# Nanobody side-chain swaps against a putative nucleotidyltransferase

The target is a putative nucleotidyltransferase from Thermus thermophilus.

Target sequence: MATSLDRDKEAVLRALRPYLEGTGTRLFLFGSFARGEGRQASDLDLALLSPVPLKDLMPLLREALEEAPVVRRVDLVDLAEAEPAFRERVLSEGVLWAEF

Starting nanobody, numbered sequentially: QVQLAESGGGLVQPGGSLRLSCSASGGIDSFNMMGWYRQAPGKQRELVASIIISGSGSTNYADSVKGRFTISRDNVEKRVYLEMNNLKPEDTAVYYCNAPRGTTAYWGQGTQVTVSS

Predicted starting complex, target first:
Amino acid sequence: MATSLDRDKEAVLRALRPYLEGTGTRLFLFGSFARGEGRQASDLDLALLSPVPLKDLMPLLREALEEAPVVRRVDLVDLAEAEPAFRERVLSEGVLWAEF
Amino acid sequence: QVQLAESGGGLVQPGGSLRLSCSASGGIDSFNMMGWYRQAPGKQRELVASIIISGSGSTNYADSVKGRFTISRDNVEKRVYLEMNNLKPEDTAVYYCNAPRGTTAYWGQGTQVTVSS
Repeated sequence: MATSLDRDKEAVLRALRPYLEGTGTRLFLFGSFARGEGRQASDLDLALLSPVPLKDLMPLLREALEEAPVVRRVDLVDLAEAEPAFRERVLSEGVLWAEF
Repeated sequence: QVQLAESGGGLVQPGGSLRLSCSASGGIDSFNMMGWYRQAPGKQRELVASIIISGSGSTNYADSVKGRFTISRDNVEKRVYLEMNNLKPEDTAVYYCNAPRGTTAYWGQGTQVTVSS
């Protein structure tokens, strides 16, 4: 039996994989759902860490997520562009969802 | 139904060069991004290079090919190229052209590149 979060995860992976397959990029869940505090109305906070620069790709990834059948509002962060303290927190506390 | 077509593969000696070409039925301008991937026997498919079609023209490369390979586009011929120089035996693989659109990835049939003395 799949939860709504599990369904959102599947939709997110389907939307991102065409752009990220084979790149070595890692996708993390962070925020309230990663802390076990998520509610039905909570945003879905996602972060990417990639061995390749994502700056110019990020708009395409966000557009793909907007088209995806995800019930929650999705935030997507590029950890390479994030503040170092935030990046370290996501890497230490986040939940790895996929490696592309 | 979009189809991607690769050409330019072949057998080459170490240190040699090849140029791969990719075209899309209906033209490449309908894509935001195109790339080259490769898969050697027994290995996972990996990114080689990518280029943003719809904007900056920004390129990315796998570390293993930086300085040796160049991805480019030709806006007149509507093709994407991968120029491969100083080829090494570890570059031996099937090379695939790839173009994502929405939740779909379009792939070519692949072209074999073999680097052997």

All structures and binding changes here are computed predictions, not laboratory measurements.

## The CDR2 and CDR3 contacts

S56→T in the nanobody's CDR2 is predicted to bind about as well as the parent, the best design so far. S56 hydrogen-bonds to target D56. Threonine keeps the hydroxyl and the bond, and also rests against that aspartate, but the added contact brings no clear gain. The starting nanobody remains the parent.

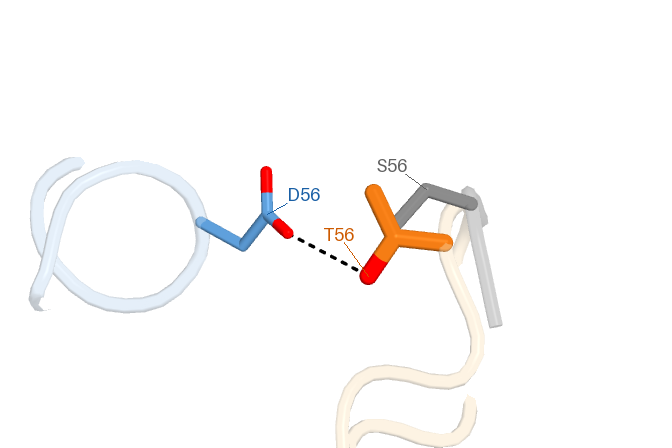
S56→T beside target D56, with the old side chain in gray, the new one in orange and target residues in blue. Dashes in these pictures mark polar contacts in a single prediction; a bond that most other predictions lack is treated as absent in the text.

Taken as a whole, the CDR3 design with R101→I, G102→A and A105→L may well match the parent's predicted affinity. Position 101 only grazes target Y19 before and after. A102 keeps the backbone hydrogen bond to target Y19 and reaches target E67, while L105 lies against target P18 as alanine did. Binder I52 also settles against target D56. The swaps appear tolerated, but none is kept.

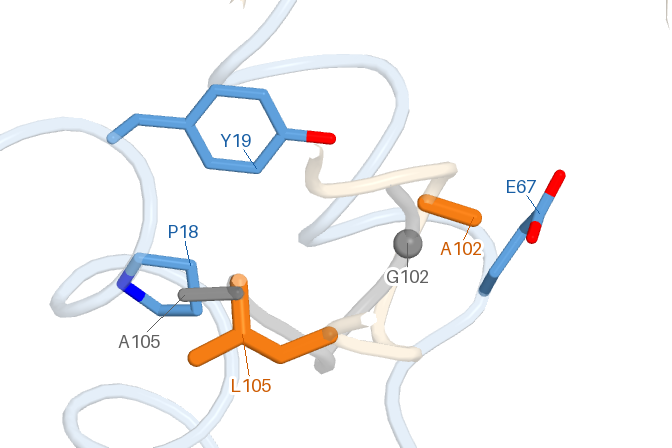
G102→A and A105→L with target P18, Y19 and E67.

Per the model, combining M33→W in CDR1, S56→M in CDR2 and P100→Y in CDR3 probably lowers affinity sharply. In the parent, M33 brushes target Y19, L57 and L60, and P100 sits against target P18 and Y19. The variant cannot be placed reliably, so its contacts are unknown. Crowding by the aromatic rings is plausible, and methionine lacks the hydroxyl that bonds to target D56.

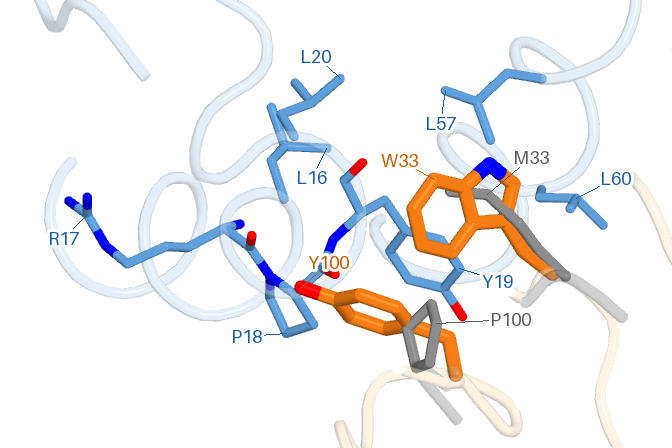
P100→Y and M33→W, overlaid on the parent's pose, near target P18, Y19, L57 and L60.

N98→W, P100→I and A105→L, all in CDR3, give far weaker predicted binding than the parent. All three original residues lie near target P18, with N98 making only slight contact, and the variant has no dependable binding mode. Because L105 was tolerated earlier, suspicion falls on W98, I100 or the combined bulk around the target's proline.

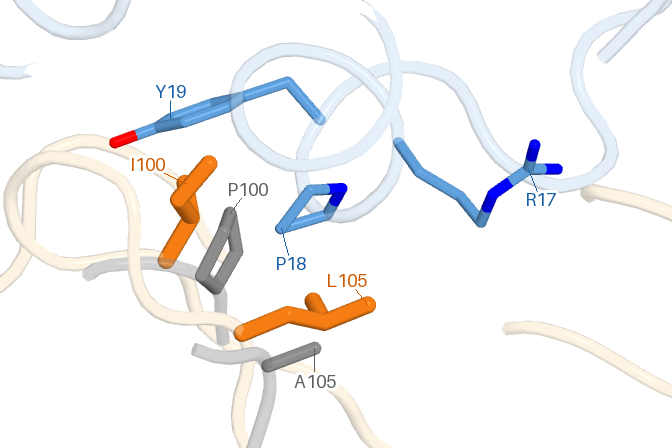
P100→I and A105→L, overlaid on the parent's pose, near target R17, P18 and Y19.

Taken alone, R101→K in CDR3 is expected to bind about as tightly as the parent. Lysine keeps the positive charge but gives up arginine's marginal contact with target Y19, and the hydrogen bond from binder S56 to target D56 also disappears. Neither contact seems decisive here, and the parent is unchanged.

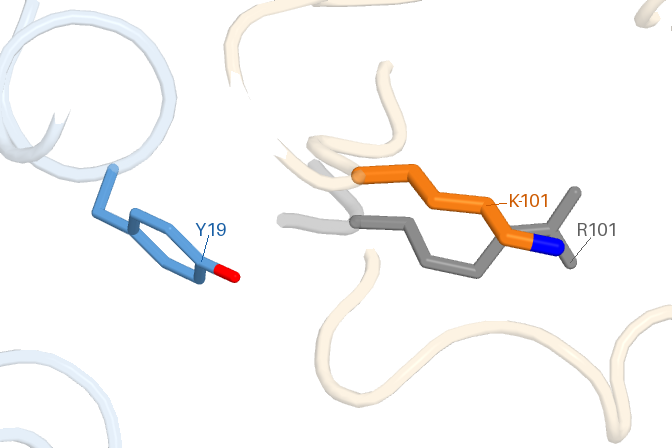
R101→K near target Y19.

Per the model, S58→H in CDR2 with N98→M and G102→I in CDR3 probably lowers affinity. In the parent, S58 hydrogen-bonds to target D56, N98 skims target P18, and the G102 backbone bonds to target Y19. The variant's placement is uncertain. Histidine may not reproduce serine's short bond, and a branched isoleucine may not fit where alanine did, but these effects cannot be separated.

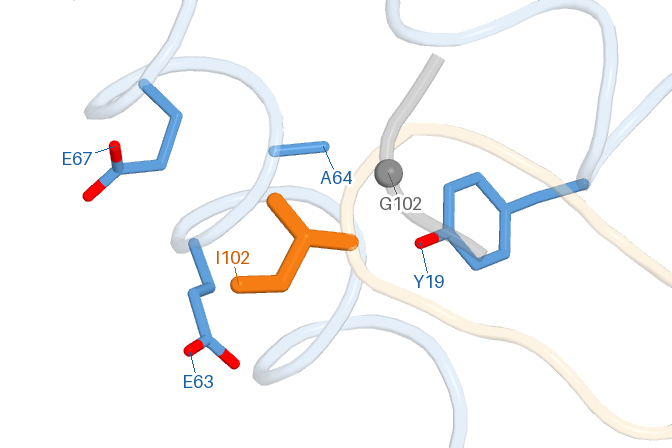
G102→I among target Y19, E63, A64 and E67.

## The loops facing target Y19, L60 and E63

N32→D in CDR1, S56→Y in CDR2 and R101→G in CDR3 together yield much weaker predicted binding. The parent's N32 contacts target L60, S56 bonds to target D56, and R101 is peripheral. No reliable complex emerges for the variant. Adding an acid and removing a base could be unfavorable near the target's acidic residues, and tyrosine is probably too long to stand in for serine.

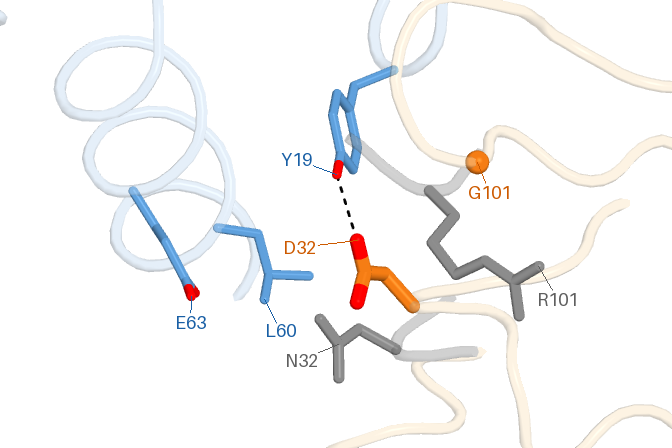
N32→D and R101→G near target Y19, L60 and E63.

The design with I52→H in CDR2 and G102→D and T104→S in CDR3 is expected to bind far less tightly than the parent. I52 lightly touches target D56 and L60, while T104 has no lasting contact. The model cannot settle on a position for this variant. An aspartate at 102 might disturb the backbone bond to target Y19 or repel nearby target E67, though the other swaps may contribute.

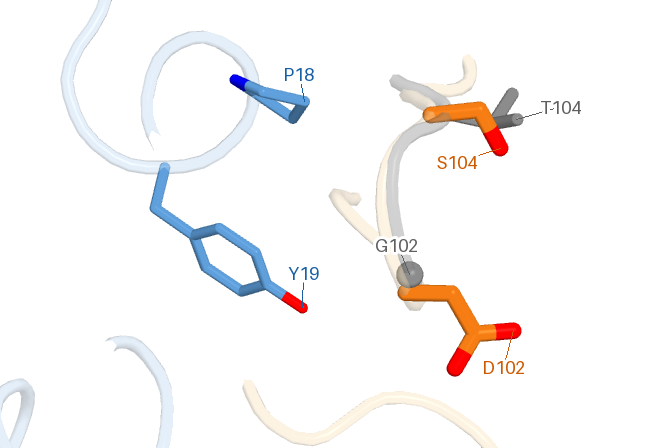
G102→D and T104→S, overlaid on the parent's pose, near target P18 and Y19.

Per the model, S54→R and S56→T in CDR2 with T103→I in CDR3 probably boost affinity. S54 had no consistent partner, whereas R54 forms a salt bridge with target E63. T56 keeps its bond to target D56 and fits more closely against it. I103 extends threonine's contact with target A15 to A64 and E67, as suits a larger nonpolar side chain. Binder N32 also gains a hydrogen bond and close contact with target Y19, and binder I52 moves against target D56.

Since T56 was neutral alone, R54 and I103 are the likelier contributors. This design becomes the parent, carrying all three swaps.

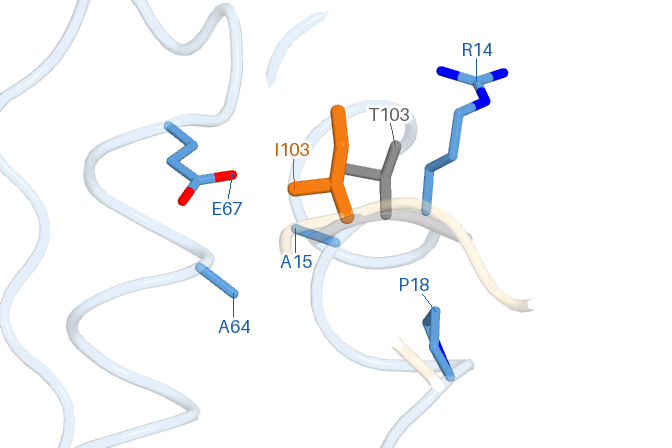
T103→I with target R14, A15, P18, A64 and E67.

## The binder around target D56 and L57

I52→L and S58→G in CDR2 with R101→H in CDR3 give far weaker predicted binding than the new parent. There, I52 nestles against target D56 and L57, S58 both touches and bonds to target D56, and R101 still only grazes target Y19. The variant has no trustworthy placement. Glycine removes a hydroxyl and leucine shifts the side-chain branch, so the CDR2 fit may suffer.

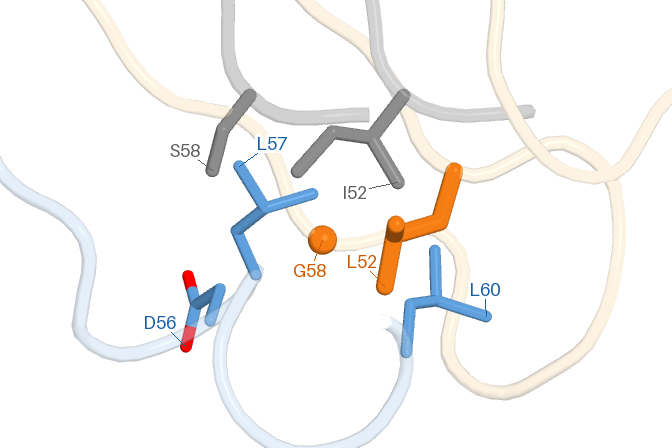
I52→L and S58→G beside target D56, L57 and L60.

Taken together, N32→I in CDR1 with I52→Y and S58→N in CDR2 may well bind far less tightly, according to the prediction. The binding mode is again unresolved. Isoleucine cannot replace the N32 side chain as a hydrogen-bond partner for target Y19, tyrosine may crowd target D56 and L57, and asparagine may not match serine's reach to target D56. No one swap can be singled out.

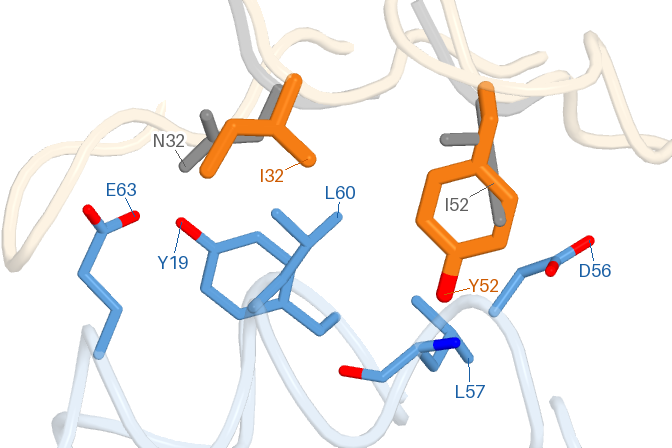
I52→Y and N32→I, overlaid on the parent's pose, near target Y19, D56, L57, L60 and E63.

## The target's A15–Y19 helix and E63 region

Per the model, R54→T in CDR2 with P100→V and I103→W in CDR3 probably raises affinity. T54 loses the salt bridge to target E63 and only brushes target L60. V100 retains proline's contacts with target P18 and Y19. W103 stays on target A15 but trades target A64 and E67 for the loop residues A68 and P69, a nonpolar surface suited to a broad ring. The CDR3 pair seems to outweigh the lost bridge, although neither swap is isolated. This design becomes the parent.

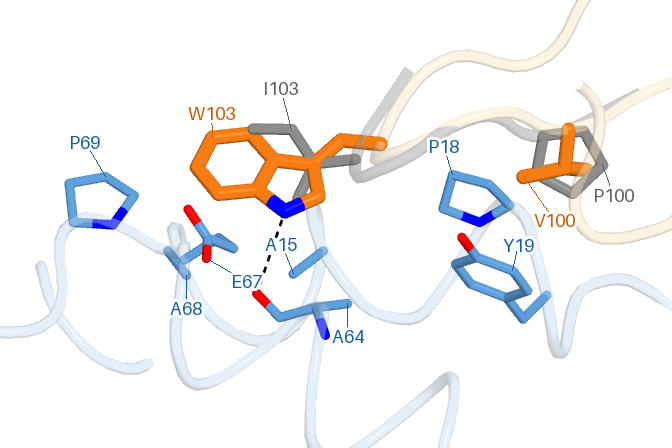
I103→W and P100→V with target A15, P18, Y19, A68 and P69.

M33→V in CDR1 with R101→N and A105→V in CDR3 gives much weaker predicted binding. M33 lies against target Y19 in this parent, while R101 and A105 make only glancing contact with target Y19 and P18, respectively. The variant cannot be positioned with confidence. The shorter valine at 33 may fail to reach the tyrosine, but the old contacts do not readily explain so large a loss.

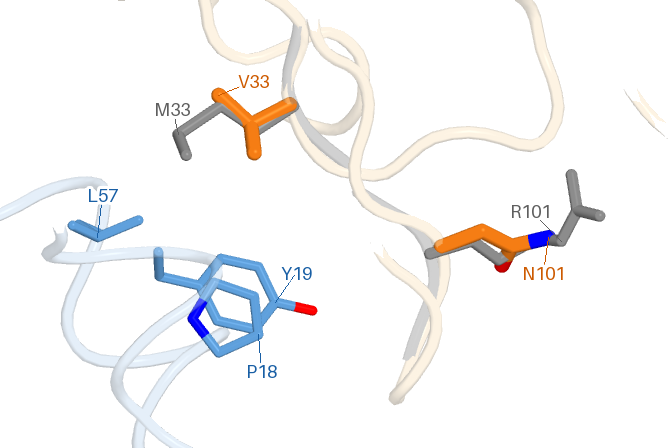
M33→V and R101→N, overlaid on the parent's pose, near target P18, Y19 and L57.

Taken alone, T54→R in CDR2 is predicted to bind more tightly than the parent. Arginine replaces a faint contact with target L60 by the restored salt bridge to target E63. As the only swap, it earns the credit, most likely because its long, positively charged side chain reaches the glutamate. It joins T56, V100 and W103 in the new parent.

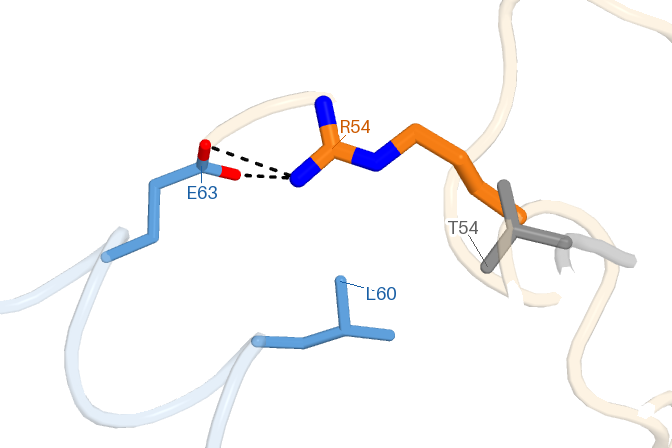
T54→R with target L60 and E63.

Per the model, R54→D, T56→V and S58→G, all in CDR2, probably lower affinity. D54 puts a negative charge beside target E63 in place of the salt bridge. V56 and G58 lack hydroxyls, so they lose their hydrogen bonds to target D56 and scarcely contact it. Elsewhere, binder I52 gains contact with target L60, and W103 leans on target A64 and bonds to its backbone. These gains apparently do not offset the poorer match to the target's acids.

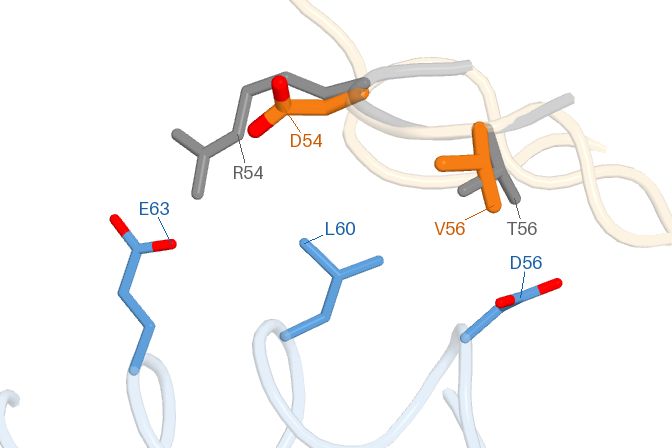
R54→D and T56→V near target D56, L60 and E63.

R54→H in CDR2 with V100→Y and G102→V in CDR3 yields far weaker predicted binding, with no reliable bound arrangement. Histidine is shorter than arginine and mostly neutral, making it a poor partner for target E63. Tyrosine may crowd target P18 and Y19, and valine at 102 may strain the backbone bond to target Y19. The parent stands.

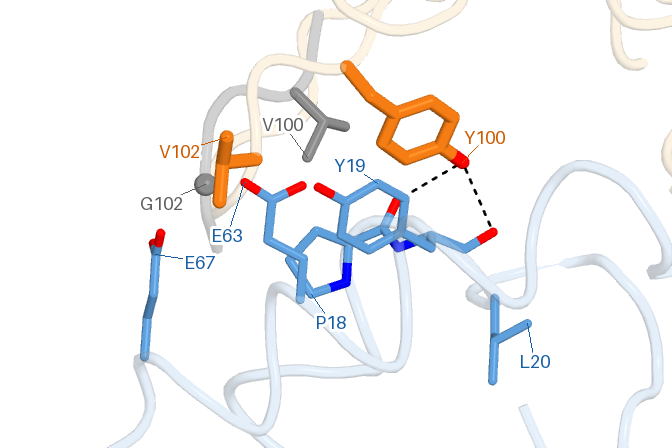
G102→V and V100→Y near target P18, Y19, E63 and E67.

## The interface as a whole

The best design carries S54→R, S56→T, P100→V and T103→W relative to the start. Its predicted binding is far stronger, and its interface is modelled with confidence.

Final sequence: QVQLAESGGGLVQPGGSLRLSCSASGGIDSFNMMGWYRQAPGKQRELVASIIIRGTGSTNYADSVKGRFTISRDNVEKRVYLEMNNLKPEDTAVYYCNAVRGWTAYWGQGTQVTVSS

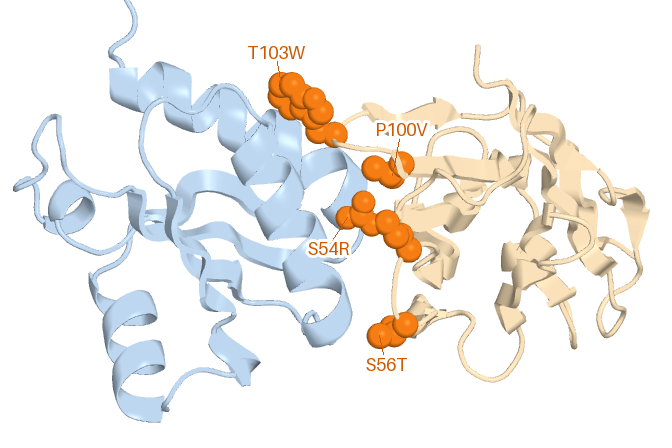
The final complex, with the target in pale blue, the binder in pale orange and side chains that differ from the start as orange spheres.

On the target's acidic side, the predictions favor arginine at binder position 54 to pair with target E63, the one gain traced to a single swap. They also favor small hydroxyl residues at 56 and 58 to bond with target D56, with binder I52 resting against target D56 and L57.

Around target P18 and Y19, the favored binder residues are compact: valine or proline at 100, and glycine or alanine at 102 for the backbone bond. Binder N32 hydrogen-bonds to target Y19, and binder M33 lies alongside that ring. Position 103 suits a large hydrophobic residue, with tryptophan spanning target R14, A15, A68 and P69. The unaltered framework completes the interface: Y37 bonds to the backbone of target E21, L47 meets target G22, and N60 meets target V52.

The predictions disfavor negative charge near target E63, loss of the CDR2 hydroxyls, replacement of binder N32, M33 or I52, isoleucine or tyrosine at 100, and anything larger than alanine at 102. These cautions all come from combined swaps, so each is less certain than the preference for R54.